# Mutating a nanobody against interleukin-21

The target, interleukin-21 from Cyprinoidei fish: MKASVCFAFAVVCWFAAQAEESPKYLFLKKVMNELDRINNGLETNKSITLNSPTINDLEDCCVKSALNCFQSKVLYLPVVDSKLKTLQKIIQKELLKIVNRVPNCKPKELEKAQCKQCDSYKEVDSQTFVKNLKTLLQKMYAS

The starting nanobody: QVQLVESGGGLVQPGRSLRLSCAASGYISTFLETAWYRQAPGKQRELVASIFGGSSTNYADSVKGRFTISRDNGKNTVYLQMNSLKPEDTAVYYCNVPLLDYWGQGTQVTVSS

Computed backbone of the complex, before any changes:
Amino acid sequence: MKASVCFAFAVVCWFAAQAEESPKYLFLKKVMNELDRINNGLETNKSITLNSPTINDLEDCCVKSALNCFQSKVLYLPVVDSKLKTLQKIIQKELLKIVNRVPNCKPKELEKAQCKQCDSYKEVDSQTFVKNLKTLLQKMYAS
Amino acid sequence: QVQLVESGGGLVQPGRSLRLSCAASGYISTFLETAWYRQAPGKQRELVASIFGGSSTNYADSVKGRFTISRDNGKNTVYLQMNSLKPEDTAVYYCNVPLLDYWGQGTQVTVSS
């Protein structure tokens, strides 16, 4: 009886601990919040466009290259102040860490996917760029 | 939060088969890698198999050709089919989503005559 109670309690505690947010999940959530700050601080008087992957039709094997494309372009978002420029640099480094954790598909599957080059994606306005990046990250960490 | 629950473990004789299931409480995107790890008593946890996207799979050398990882797109479930089981496959098997560091509680597999 004593061992059974401890086991049952330990199982319940484990499920509760799994329901808690992991450090890696919190890292992605942090990046999402930082992108919201960037979006709120975009310069509205500039018509900057950036190559942006679209997420609805993105092949699974192209997730890594698409995220890398966003990472390469995030510094070009037109932000209003120097605090936000510093945040862009932080986000760029954080995105690289995420890119490095996305697995590569095997060469045959990668070739079949025919992933677009970054400069081949349609250019979009700054708000749409941020929205598309957030959509990709949401698909990577939430259901 | 998504929770992972393994099932399908048990005691079997060498040469037999088991199918492990990893059921998620919510959707697991095909943009996420899902993996099976195992840990035998006194040993470090080791990667057994992983799947990314629909069919990009990797296997440990010790299980290649005997084990198959697969995904059920409609049921939020990842499977490990384990054929030709050997005593050295005896371990607790865990499913995991590496990007998010989510782990199941594990299911015991014992291969013994």
């Amino acid at each position: 009886m004593k061992a059974s109670v401890c086991f049952a309690f330990a199982v319940v505690c484990w499920f509760a601990a799994q329901a808690e947010e992991s450090p890696k999940y919190l890292f992605l959530k942090k990046v999402m919040n930082e992108l919201d700050r960037i979006n709120n601080g975009l310069e509205t008087n500039k018509s900057i466009t950036l190559n942006s992957p679209t997420i609805n039709d993105l092949e699974d094997c192209c997730v890594k290259s698409a995220l890398n494309c966003f990472q390469s372009k995030v510094l070009y978002l037109p932000v209003v102040d120097s605090k936000l420029k510093t945040l862009q640099k932080i986000i760029q480094k954080e995105l690289l860490k995420i890119v490095n954790r996305v697995p590569n598909c095997k060469p045959k599957e990668l070739e079949k996917a025919q992933c677009k080059q970054c400069d081949s994606y349609k250019e979009v306005d700054s708000q749409t760029f941020v929205k598309n990046l957030k959509t990709l990250l949401q698909k990577m960490y939430a259901s | 939060q998504v929770q992972l629950v393994e099932s399908g473990g048990g005691l079997v004789q060498p040469g037999r088969s088991l199918r492990l299931s990893c059921a998620a409480s919510g959707y697991i995107s095909t943009f996420l890698e899902t993996a099976w790890y195992r840990q035998a008593p006194g040993k470090q946890r080791e990667l057994v198999a992983s799947i990314f996207g629909g069919s990009s799979t990797n296997y440990a050398d010790s299980v290649k050709g005997r084990f198959t990882i697969s995904r059920d797109n409609g049921k939020n479930t990842v499977y490990l089919q384990m054929n030709s089981l050997k005593p050295e496959d005896t371990a607790v098997y865990y499913c995991n989503v590496p990007l998010l560091d989510y782990w199941g509680q594990g299911t015991q597999v014992t291969v013994s005559s």

The nanobody's CDR1 loop meets target Asp60 and the C-terminal region around Lys139. CDR2 lies along target Val102 to Glu109, while CDR3 reaches Ser22 to Leu28, Arg101 and Met140. Numbering is sequential along each chain, with no antibody scheme.

All structures and binding changes here are computed predictions, not observations. Each trial mutates the parent, meaning the best design so far.

## Trial 1: T30V

Q: Binder Thr30, in CDR1, hydrogen-bonds to target Asp60. How does T30V compare with the parent?

A: It is predicted to underperform by a wide margin, and no reliable binding pose emerges. Valine has threonine's shape but lacks its hydroxyl, which likely suits the acidic neighbor.

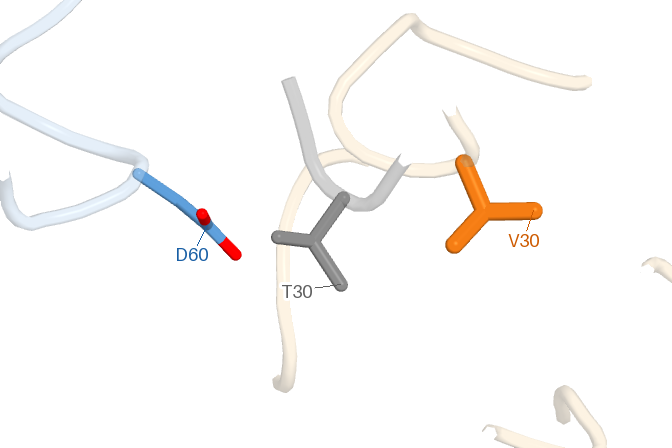
T30V beside target Asp60, with the old side chain gray, the new one orange and target residues blue. The close-ups each come from a single predicted structure, whose polar contacts are dashed; some don't hold up in repeat predictions, and the text doesn't count them.

## Trial 2: L32W

Q: Binder Leu32, in CDR1, rests on target Met140. Is L32W predicted to improve, impair or maintain binding?

A: It is expected to impair binding. Tryptophan reaches target Val63, Val102 and Pro103, but the pose shifts and binder Phe31 loses Leu58, Asp60 and Val63. The large ring seems to gain contacts at its neighbor's expense.

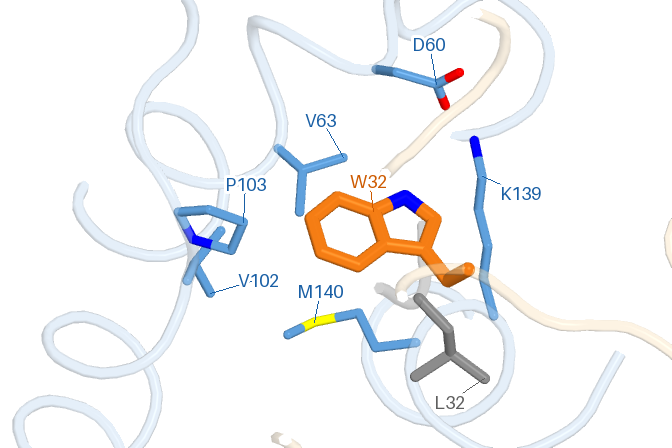
L32W with target Val63, Val102, Pro103 and Met140.

## Trial 3: T57A

Q: The backbone of binder Thr57, in CDR2, hydrogen-bonds to target Lys106. Is T57A at least as good as the parent?

A: Yes, it is predicted to roughly match it, though the parent stays. Alanine keeps the backbone bond, suggesting that the threonine side chain adds little.

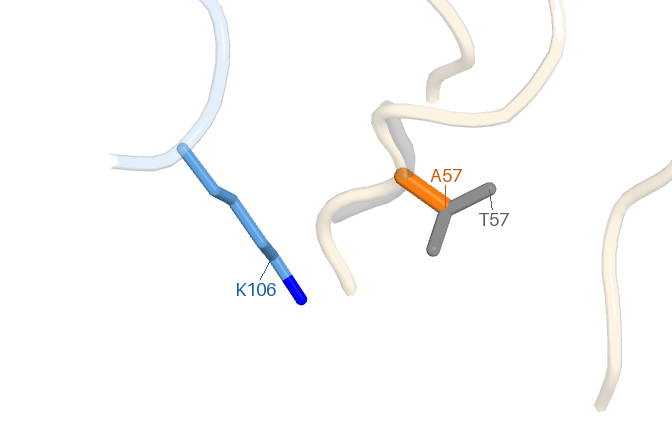
T57A beside target Lys106.

## Trial 4: F31G

Q: Binder Phe31, in CDR1, nestles among target Leu58, Asp60, Val63, Leu136 and Lys139. How does F31G fare?

A: It is predicted to fall far below the parent, with no dependable pose. Glycine presumably leaves this largely hydrophobic pocket empty and loosens the loop.

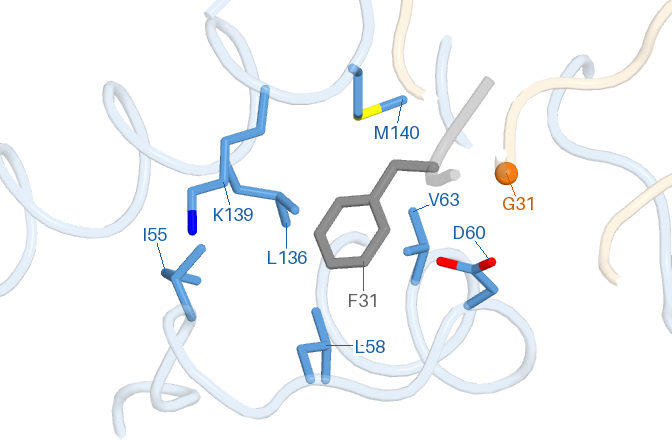
F31G among target Leu58, Asp60, Val63, Leu136 and Lys139.

## Trial 5: Y102M

Q: Binder Tyr102, in CDR3, only grazes target Ser22 and Tyr25. What does Y102M do to predicted binding?

A: It is predicted to improve binding and is carried forward. Methionine and binder Leu32 both reach target Ala142, although binder Leu100 loses Tyr141. A slimmer, flexible side chain may fit this edge better.

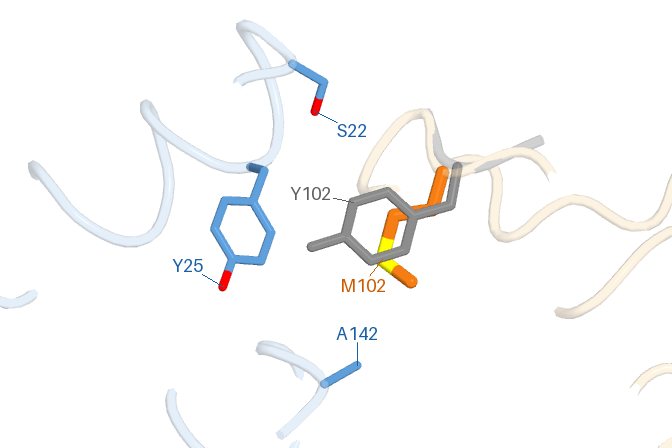
Y102M with target Ser22, Tyr25 and Ala142.

## Trial 6: T34I

Q: Binder Thr34, in CDR1, has no lasting contact with the target. Does T34I at least equal the parent?

A: Yes, it is predicted to surpass it and becomes the new parent. Isoleucine also makes no lasting contact, and CDR2 loses contacts with target Val102 and Glu109. The interface does not explain the gain; better packing within the nanobody is one possibility.

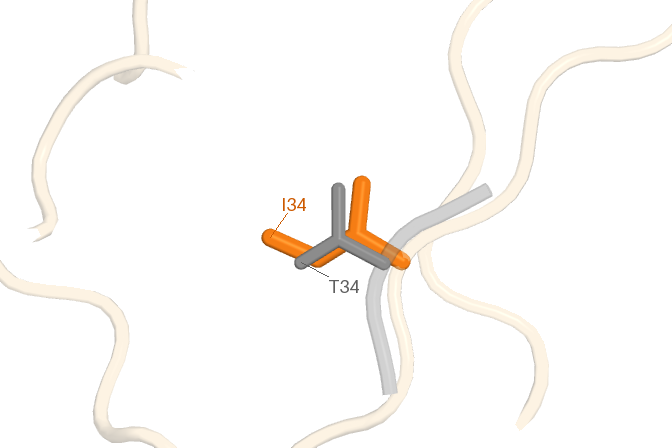
T34I, with no target residue close enough to be drawn.

## Trial 7: T30V

Q: In the current parent, binder Thr30 only brushes target Asp60. How does T30V compare in this setting?

A: It is expected to do far worse than the parent. Valine also brushes Asp60, and binder Leu100 regains target Tyr141, so the contacts hardly explain the drop. Both T30V trials suggest that the hydroxyl matters, perhaps for loop shape too.

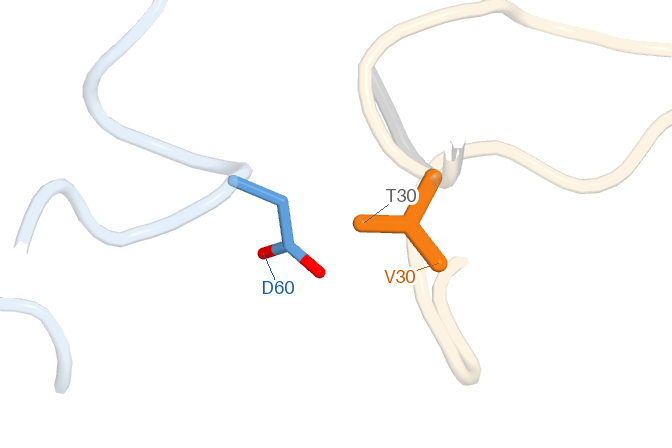
T30V next to target Asp60.

## Trial 8: G54R

Q: Binder Gly54, in CDR2, makes a backbone hydrogen bond to target Asp60. Does G54R help, hurt or change nothing?

A: It is predicted to hurt binding greatly, and the model finds no convincing pose. Arginine might seem suited to an aspartate, but in this parent the loop may not accommodate it.

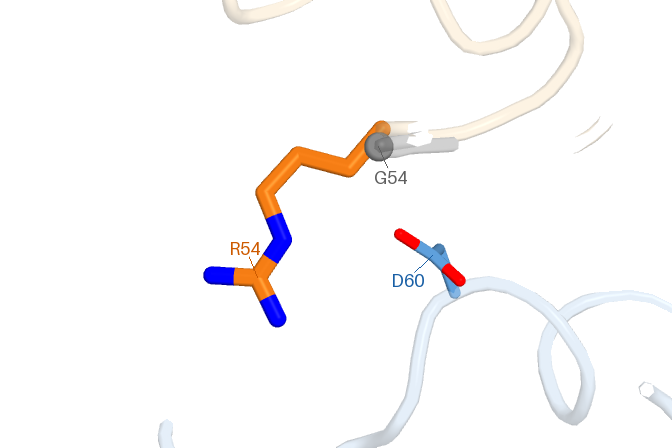
G54R laid onto the parent's pose, near target Asp60.

## Trial 9: M102I

Q: Binder Met102 now lies against target Tyr25. Does M102I hold up against the parent?

A: Yes, it is predicted to beat it and is kept. Isoleucine only skims target Ser22 and Tyr25. Binder Leu100 regains Tyr141, while binder Tyr27 loses its backbone bond to Ser143. The benefit may be indirect, with the branched side chain steadying CDR3.

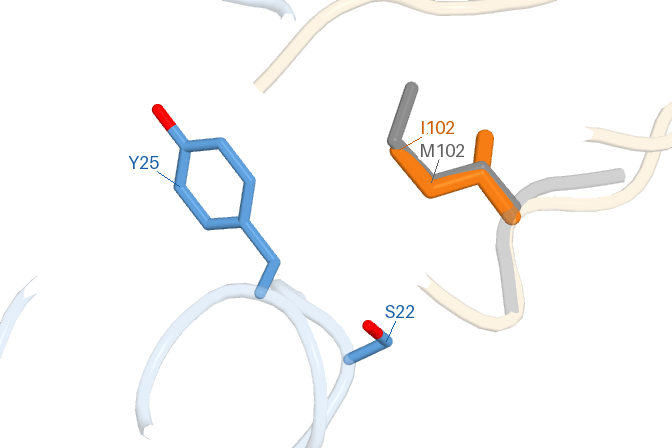
M102I with target Ser22 and Tyr25.

## Trial 10: S29G, G54R and S55K

Q: Binder Ser29 touches target Lys139 and bonds to its backbone, Gly54 bonds to Asp60, and Ser55 grazes Glu109. How do S29G, G54R and S55K fare together?

A: They are predicted to outperform the parent, and all are carried forward. Binder Tyr27, Gly29 and Thr30 form backbone-to-backbone bonds with target Ser143, Tyr141 and Lys139, respectively, though Thr30 gives up a hydrogen bond to Asp60. Binder Arg54 keeps the backbone bond to Asp60, and Lys55 only grazes Glu109.

Glycine may let CDR1 align with the target's tail, but no single mutation can be credited. The effect of G54R evidently depends on its context.

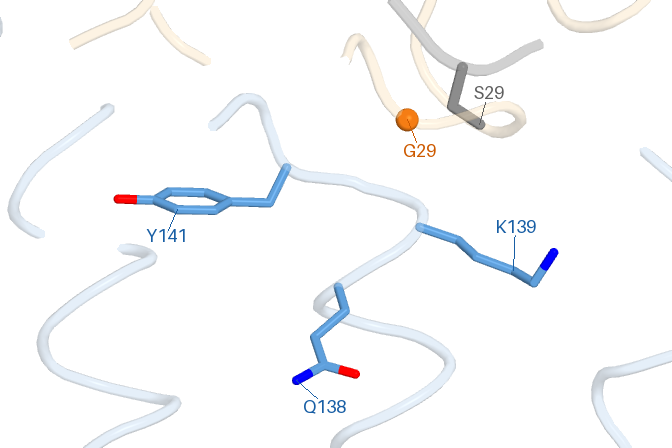
S29G with target Gln138, Lys139 and Tyr141.

## Trial 11: F31K, T57I and N58S

Q: Binder Phe31 fills the pocket by target Val63 and Leu136, Thr57 bonds to Lys106, and Asn58 brushes Lys106. What do F31K, T57I and N58S do to modelled binding?

A: They are expected to impair it severely, leaving no trustworthy pose. Placing charged lysine in a hydrophobic pocket is a plausible cause, consistent with F31G, but this trial cannot separate the mutations.

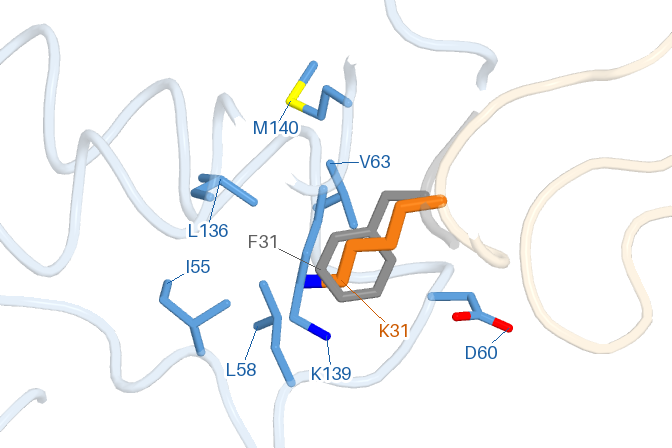
F31K laid onto the parent's pose, among target Leu58, Val63 and Leu136.

## Trial 12: L100F

Q: Binder Leu100, in CDR3, contacts target Tyr25, Leu28, Tyr141 and Ala142, and its backbone bonds to Ser22. Is L100F at least as good as the parent?

A: No, it is predicted to fall short. Phenylalanine trades Ala142 for Lys24, while binder Asp101 loses Lys24 and Ile102 loses Tyr25. The wider ring probably crowds its neighbors away from the target helix.

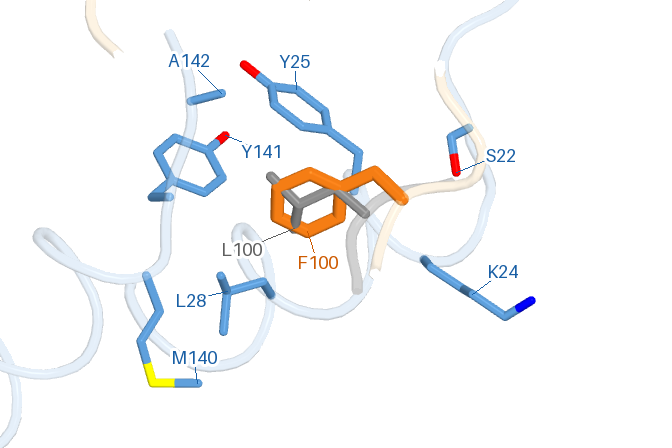
L100F with target Lys24, Tyr25, Leu28, Tyr141 and Ala142.

## Trial 13: Y27R

Q: Binder Tyr27, in CDR1, pairs backbone to backbone with target Ser143. How does Y27R compare?

A: It is predicted to underperform the parent badly. The backbone bond survives, but binder Gln1, Val2 and Leu32 lose contacts with target Glu21, Ser143 and Tyr141, respectively. The ring may brace CDR1 and the nanobody's N-terminus.

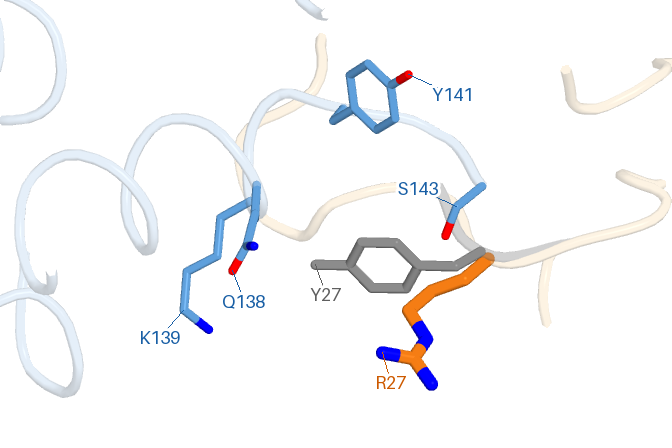
Y27R with target Lys139, Tyr141 and Ser143.

## Trial 14: D101Q

Q: Binder Asp101, in CDR3, leans on target Lys24. Is D101Q expected to strengthen, weaken or preserve binding?

A: Predicted binding stays about the same, and the parent is retained. Glutamine keeps the Lys24 contact, though binder Gln1 loses its bond to Glu21. A negative charge seems unnecessary here.

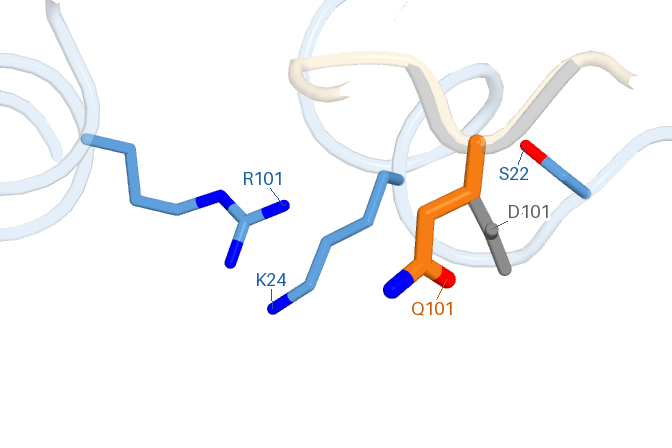
D101Q with target Ser22, Lys24 and Arg101.

## Trial 15: S56K, D101S and I102V

Q: Binder Ser56, in CDR2, hydrogen-bonds to target Glu109, while Asp101 and Ile102 touch Lys24 and Tyr25. Does combining S56K, D101S and I102V at least match the parent?

A: No, it is predicted to fall far short, with no credible pose. Lysine may be too long to replace serine's bond, and the smaller CDR3 residues may lose packing. The individual effects remain unknown.

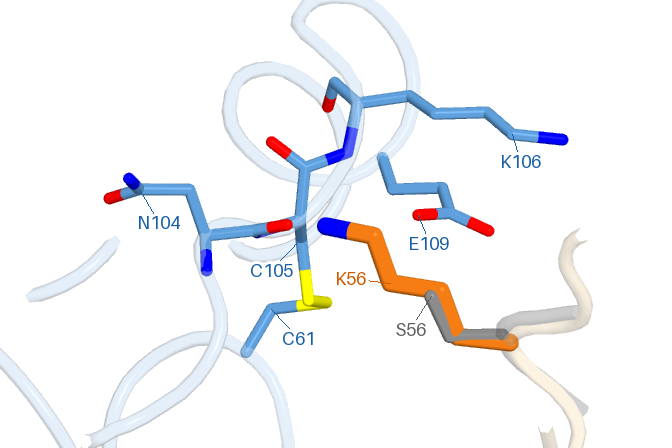
S56K laid onto the parent's pose, near target Cys105, Lys106 and Glu109.

## Trial 16: L32Y

Q: Binder Leu32 now sits against target Met140 and Tyr141. How does L32Y measure up?

A: It is expected to do much worse than the parent. Tyrosine makes only glancing contact with target Lys139 and Met140, and binder Gln1, Val2 and Ile102 also lose contacts. As with tryptophan, an aromatic ring appears too bulky here.

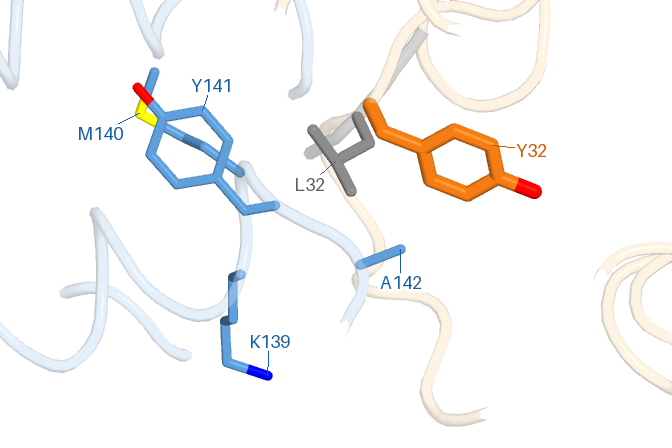
L32Y with target Lys139, Met140 and Tyr141.

## What this target wants from a binder

The best design comes from trial 10 and carries S29G, T34I, G54R, S55K and Y102I. It is predicted to bind far better than the start, with a confidently modelled interface.

Its sequence: QVQLVESGGGLVQPGRSLRLSCAASGYIGTFLEIAWYRQAPGKQRELVASIFGRKSTNYADSVKGRFTISRDNGKNTVYLQMNSLKPEDTAVYYCNVPLLDIWGQGTQVTVSS

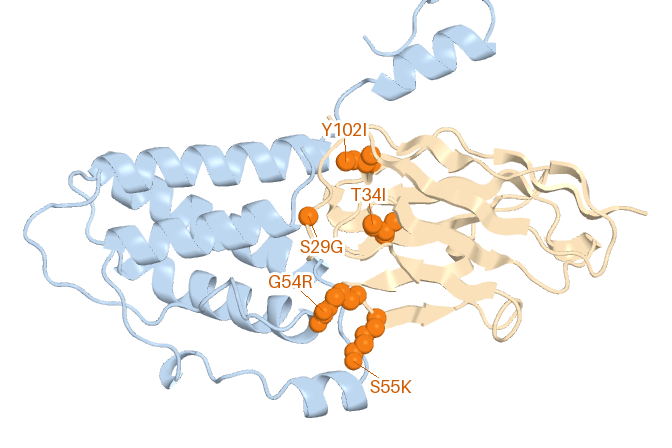
The final complex, with the target pale blue, the binder pale orange and side chains that differ from the start as orange spheres.

The predictions favor hydrophobic side chains that fit closely: binder Phe31 in the pocket of target Leu58, Val63 and Leu136, Leu32 against Met140, and Leu100 against Tyr25 and Leu28. They also favor keeping binder Tyr27 and Thr30, in a CDR1 whose backbone pairs with the target's tail.

Isoleucine is favored at binder positions 34 and 102, perhaps for structural support. Gly29, Arg54 and Lys55 are supported only as a set. Binder Ser56 bonds to target Glu109 but is never tested alone, while position 57 tolerates alanine and position 101 glutamine.

In the binder, the predictions argue against valine at 30, removing the ring at 27 or 31, aromatic bulk at 32 or 100, and introducing Arg54 on its own.